Changes to a minibinder against a bacterial NIPSNAP domain-containing protein

The target was a NIPSNAP domain-containing protein from bacteria.

Target sequence: MLLIRDVFTTKPGKAGELAKKFKQTILFMEKEGFKNAKVMTDIVGKYWTVVLQYETDDFGRFEKEVRGFTSKPEVKEIMKDYMSLVEGGYREVFKLE

Starting binder, the first reference: SMEGMSVAQLFGLTGPESFVDDEEIRAKVLVEIYRLIVKKADEEASEEQREAIRSLVRSVAEEARDEDPEYAAQIEALLQ

Co-folded model of the target and the binder:
Amino acid sequence: MLLIRDVFTTKPGKAGELAKKFKQTILFMEKEGFKNAKVMTDIVGKYWTVVLQYETDDFGRFEKEVRGFTSKPEVKEIMKDYMSLVEGGYREVFKLE
Amino acid sequence: SMEGMSVAQLFGLTGPESFVDDEEIRAKVLVEIYRLIVKKADEEASEEQREAIRSLVRSVAEEARDEDPEYAAQIEALLQ
């Protein structure tokens, strides 16, 4: 089992807006088979952080599901211009022991 | 440029490219990102980390093989 953690640093004051966009897509994520999707923001940590986290047992299938998810018109509309909120980010992949 | 990015930063770029409407452009961008990931793993990672990263990339090709054989073949070529 893999845990995939996407960590976004937003522009100052934009974390709430990005988190809201991710929360609006969460039902679409679940329909695509994403497991245990979570949206998190910092309380204590680096300011303006949004985390989107999921579990999968196969990275290749996850990437395929992401492509299916992001191609949906409803998702594209919700996520329109989301890159304008973001200063940077990275993806971590953990093995659940 | 992407050449200065860590493996984690490069993996992070795969999300934005998933919103590209043109399938061929999206595939070309993803192949380039995975090329840099494999290159950086081969140059900088421990042997264990290198094998783990290459296994993730291999699973991408395996899962794409039926629906996008050209993309799968391009990803497989990176692992040779």

All structures and outcomes described here were predicted by computation, and none was measured in an experiment.

Candidate 1 carried F19D, in binder helix 1, where the phenylalanine had rested against target T70, M79 and Y82. The predicted interface was far worse than the reference's. The binder could not be placed reliably, so there were no new contacts to read. A small polar side chain probably could not replace a ring on this largely hydrophobic patch.

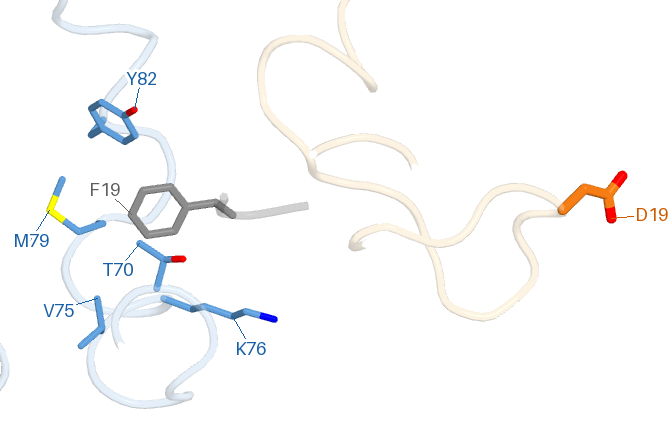
F19D laid onto the reference pose, with the old side chain gray, the new one orange, and target T70, V75, K76, M79 and Y82 blue. Dashes in these pictures mark polar contacts in a single prediction; the text follows the consensus of the predictions, so the two can differ.

Candidate 2 carried D21E, lengthening a binder loop residue that had formed a salt bridge with target K76. After this change, the binder was predicted to bind about as before, and the reference stayed. E21 only grazed K76. Binder S18 lost its contacts with target T70 and binder Y71 its hydrogen bond to target E63, while binder R26 gained one to target S71. The salt bridge itself seemed dispensable.

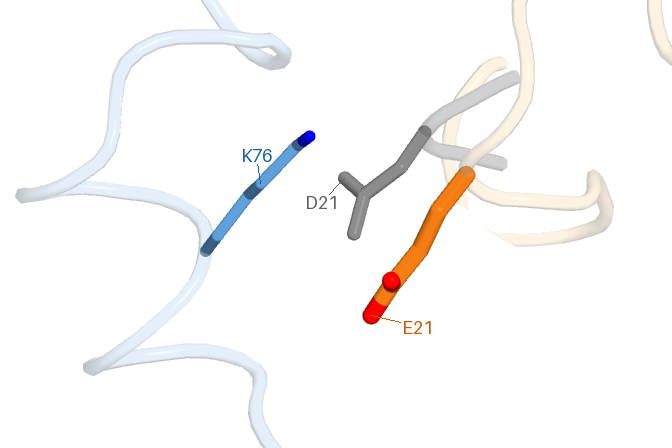
D21E, shown with target K76.

Candidate 3 carried F11Y, adding a hydroxyl to a helix 1 ring that lay against target F59 and R91. This made it a far looser binder in the prediction. Y11 kept both partners, but binder P16 and S18 lost contact with target M83 and T70, respectively, while binder E17 reached target Y82. The hydroxyl may have been hard to accommodate, shifting the helix.

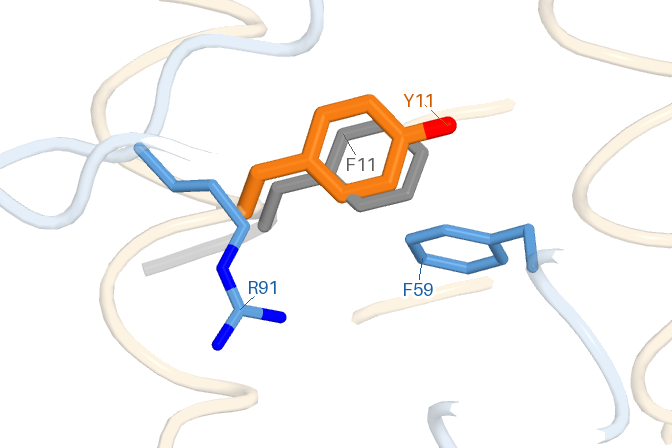
F11Y, shown with target F59 and R91.

Candidate 4 carried F19Q, putting a neutral amide where the ring had met target T70, M79 and Y82. The predicted consequence was greatly weakened binding. Again no reliable pose emerged. Since glutamine fared like aspartate, loss of the large hydrophobic ring was a likelier cause than charge.

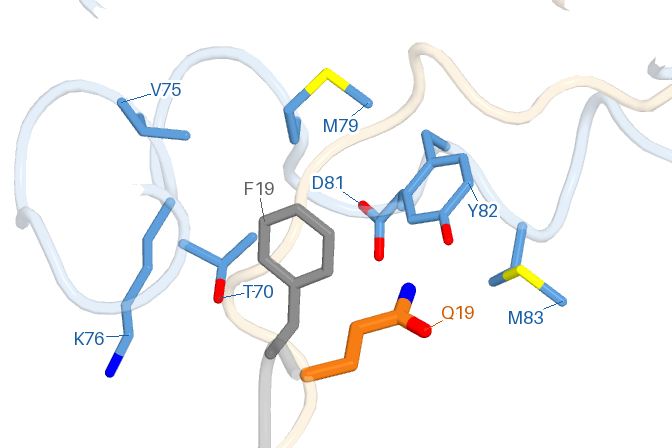
F19Q laid onto the reference pose, with target residues including T70, M79, Y82 and M83.

Candidate 5 carried E63H in helix 3. The binder's glutamate had leaned on target G60 and R61, close to the like charge of target D58. The modelled interface was better, and this became the reference. H63 kept those neighbours, touched and hydrogen-bonded to D58, and made a backbone hydrogen bond with target K64. Turning repulsion into a hydrogen bond probably outweighed some packing lost at binder P16, S18 and F19.

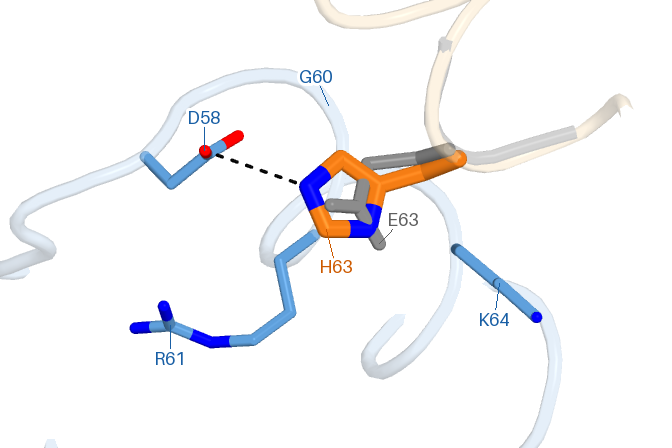
E63H, shown with target D58, G60, R61 and K64.

Candidate 6 carried L30D in helix 2, where leucine had only brushed target R67. Afterwards the binder was expected to hold much as before, and the change was set aside. D30 formed a salt bridge with R67, while binder T14 lost its hydrogen bond to target R91. The two effects may have cancelled.

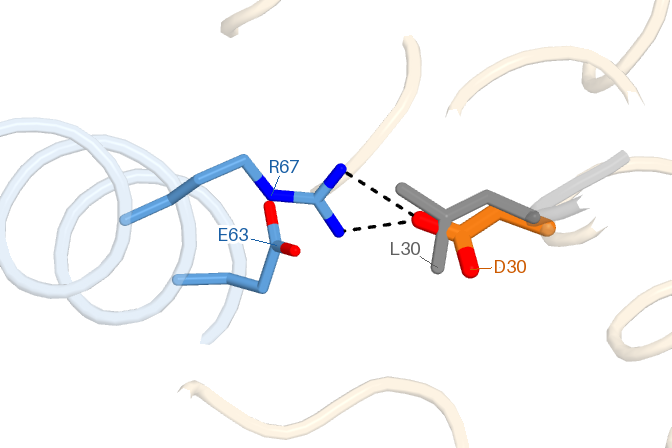
L30D, shown with target E63 and R67.

Candidate 7 carried R26E, reversing the charge of a helix 2 arginine that lay against the similarly positive target R67. This left the binder neither tighter nor looser in the prediction, and R26 stayed. E26 made a salt bridge with R67, and the bond from binder T14 to target R91 was again lost. Pairing with R67 seemed to bring little net benefit.

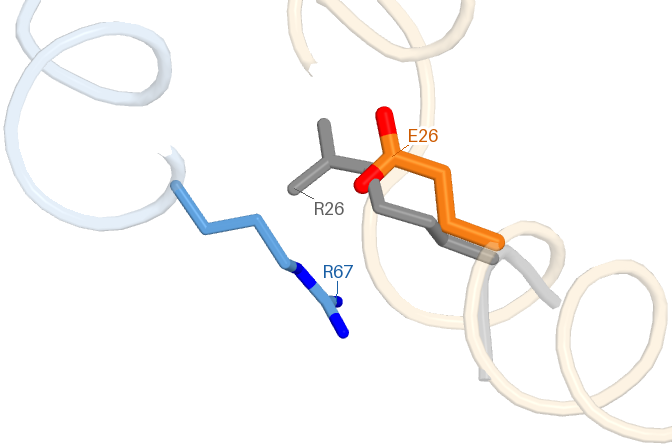
R26E, shown with target R67.

Candidate 8 carried H63D, replacing the histidine that bonded to target D58 and K64 and touched G60 and R61. The computed consequence was weakened binding. D63 kept the contacts with G60, R61 and K64 and added a hydrogen bond to the R61 backbone. However, it put a negative charge back beside D58, the likely cause of the decline.

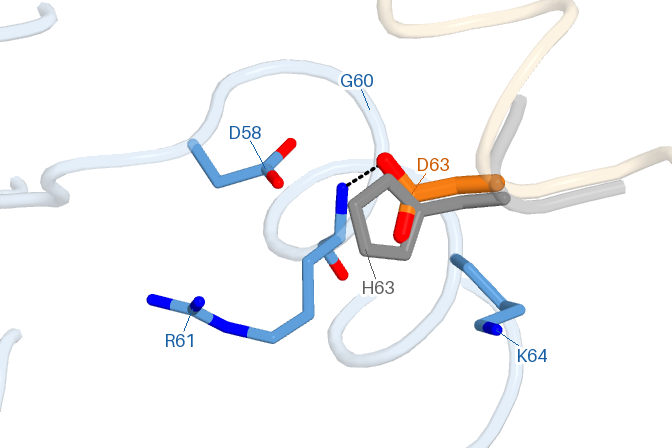
H63D, shown with target D58, G60, R61 and K64.

Candidate 9 carried S59E in helix 3, where serine had hydrogen-bonded to the backbone of target G60. Its predicted interface fell far below the reference's. E59 bonded to the backbone of target F59 and G60 but sat near target D58. Charge repulsion, perhaps along with extra bulk, probably outweighed those bonds.

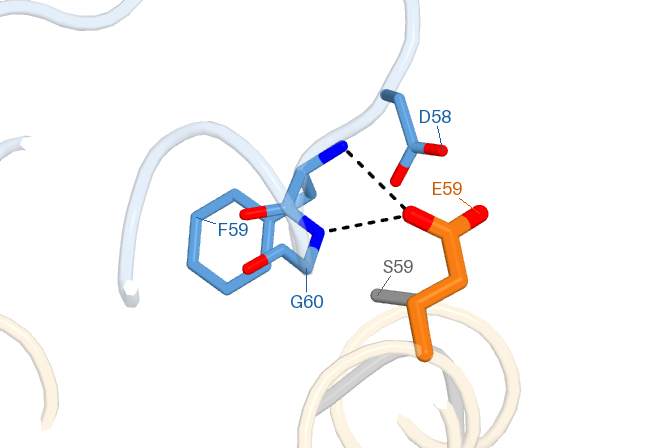
S59E, shown with target D58, F59 and G60.

Candidate 10 carried F11M, exchanging the ring against target F59 and R91 for a flexible nonpolar chain. After the change, modelled binding was about the same, and F11 stayed. M11 touched the same partners. Taken with F11Y, this suggested that the site needed nonpolar character more than an aromatic ring.

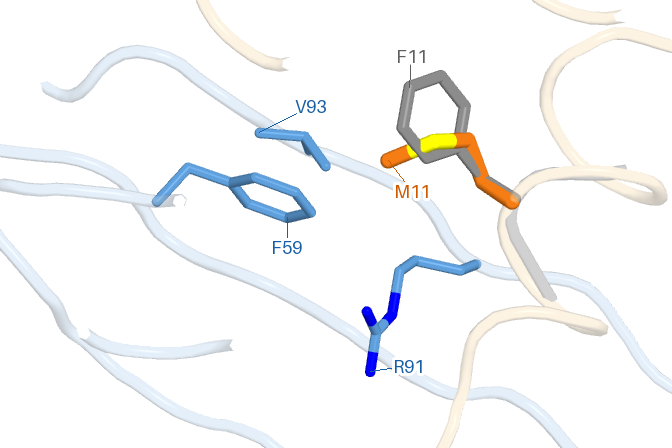
F11M, shown with target F59, R91 and V93.

Candidate 11 carried P16D in helix 1 and L56M in helix 3. In the reference, the proline touched target V66 and T70, and the leucine touched target F59 and V93. The pair made a tighter binder in the prediction, and both changes entered the reference. D16 hydrogen-bonded to target Y82, M56 kept the leucine's partners, and binder F19 regained contact with Y82. Better engagement of Y82 was a plausible reason, but neither change was tried alone, so the credit could not be divided.

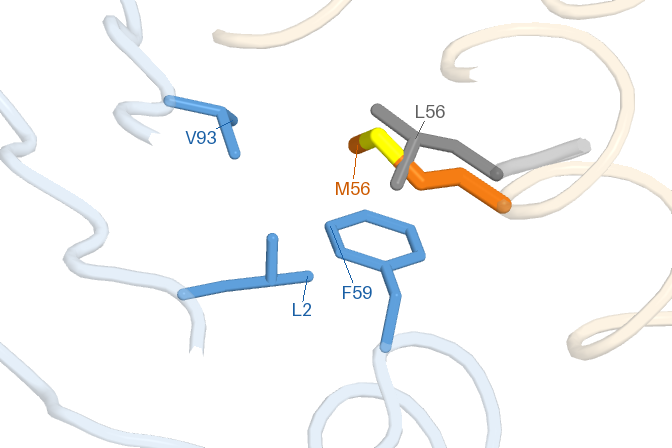
L56M, shown with target L2, F59 and V93.

Candidate 12 carried S59Y, placing a large ring where serine bonded to the target G60 backbone. The predicted result was much weaker binding. Y59 made only glancing contact with target D58 and G60. Binder M56 lost target V93, and binder H63 lost its backbone bond with target K64. Together with S59E, this suggested little room for anything much larger than serine.

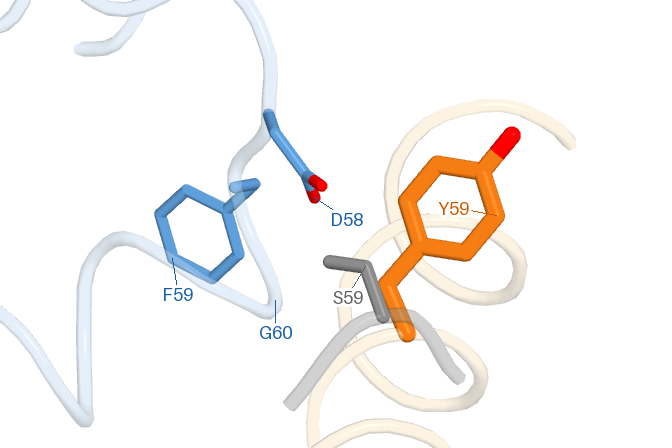
S59Y, shown with target D58, F59 and G60.

Candidate 13 carried G15F in helix 1, where glycine had scarcely reached target R91. The computed interface was better than the reference's, and the change was carried forward. F15 nestled against target F8, F22, L52 and Y82. The ring probably filled a hydrophobic pocket that glycine had left empty, and replacing glycine may also have steadied the helix.

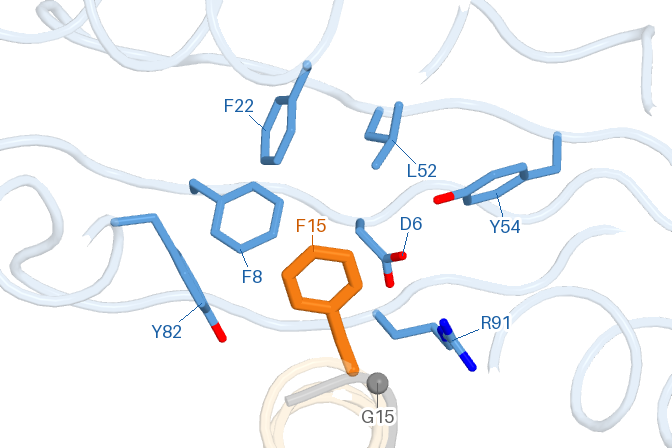
G15F, shown with target residues including F8, F22, L52, Y82 and R91.

Candidate 14 carried D21L, removing the loop charge that paired with target K76. After this change, the binder was predicted to bind far more loosely. L21 hardly met K76. Binder S18 and V20 lost backbone hydrogen bonds with target R67, and binder Y34 lost its bond to target E63. Meanwhile binder R26 gained bonds to target R67 and T70, and binder L30 settled against R67. Because D21E had lost the salt bridge without penalty, the likelier explanation was that the loop needed an acidic or at least polar residue to sit well.

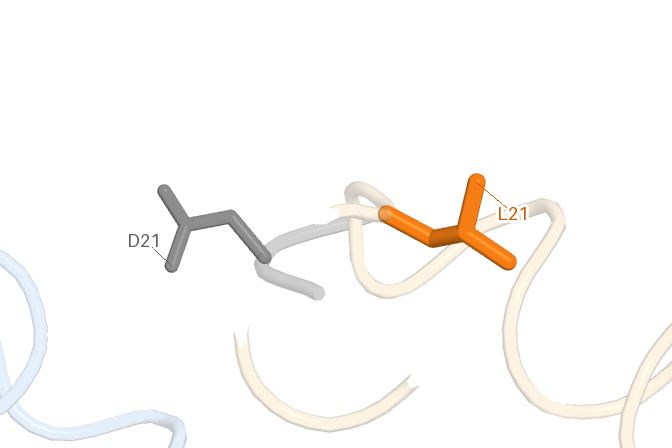
D21L, with the old binder laid onto the new pose and no target residue near enough to draw.

Candidate 15 carried V60T in helix 3, where valine had touched target F59. This made the binder neither tighter nor looser by prediction, and V60 stayed. T60 instead touched and hydrogen-bonded to target E63, while binder H63 lost its backbone bond with target K64. The similarly shaped side chain apparently traded contacts of about equal worth.

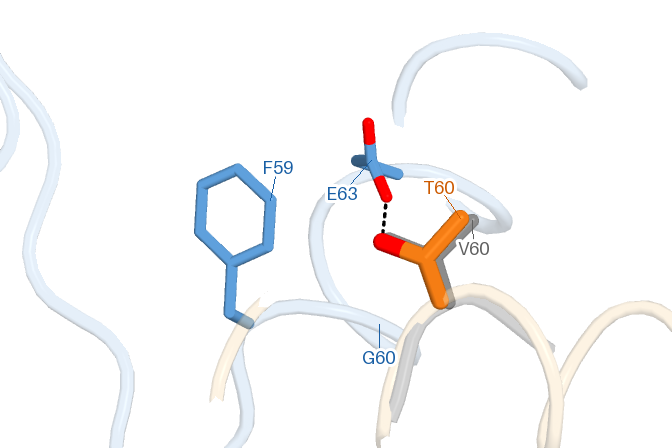
V60T, shown with target F59, G60 and E63.

Candidate 16 carried H63N, substituting an amide for the histidine that contacted target D58, G60, R61 and K64. The predicted consequence was preserved binding, and H63 stayed. N63 kept the hydrogen bond to D58 and the packing against G60 and R61, though not the K64 bond. A neutral hydrogen-bond donor beside D58 seemed to be what set histidine and asparagine apart from the two acids.

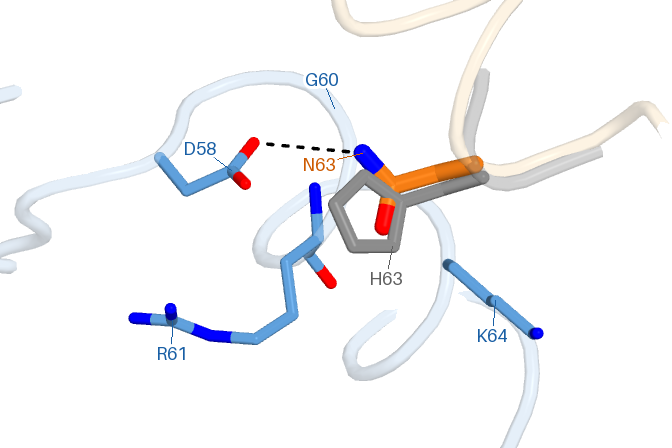
H63N, shown with target D58, G60, R61 and K64.

The best design was candidate 13, which combined G15F, P16D, L56M and E63H. It was predicted to bind far better than the start, and its interface was modelled with confidence.

Final sequence: SMEGMSVAQLFGLTFDESFVDDEEIRAKVLVEIYRLIVKKADEEASEEQREAIRSMVRSVAEHARDEDPEYAAQIEALLQ

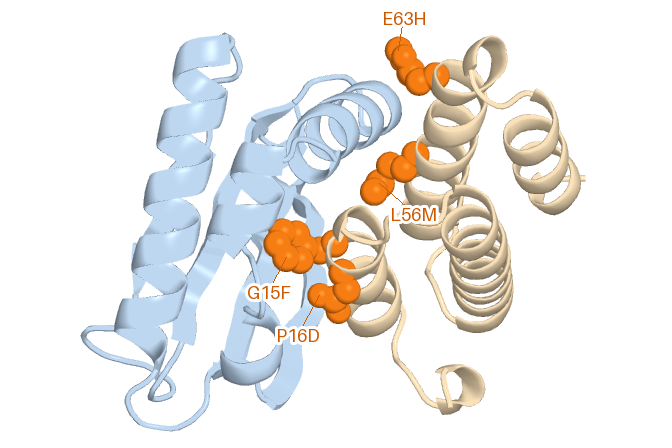
The final complex, with the target pale blue, the binder pale orange, and side chains that differ from the start as orange spheres.

Overall, the predictions favored nonpolar anchors on binder helix 1: F15 among target F8, F22, L52 and Y82, F19 against target T70, M79 and Y82, and phenylalanine or methionine at 11 against target F59 and R91. Binder A8 and T14 added hydrogen bonds to target R91. Binder D16, bonded to target Y82, and M56, against target F59 and V93, were favored as a pair. Helix 3 did best with a small serine at 59 facing the target G60 backbone and histidine or asparagine at 63 facing target D58, while the loop accepted either acid at 21. New salt bridges to target R67 brought no predicted gain. The binder changes to avoid were polar replacements at 19, tyrosine at 11, leucine at 21, bulk at 59, and negative charge at 59 or 63.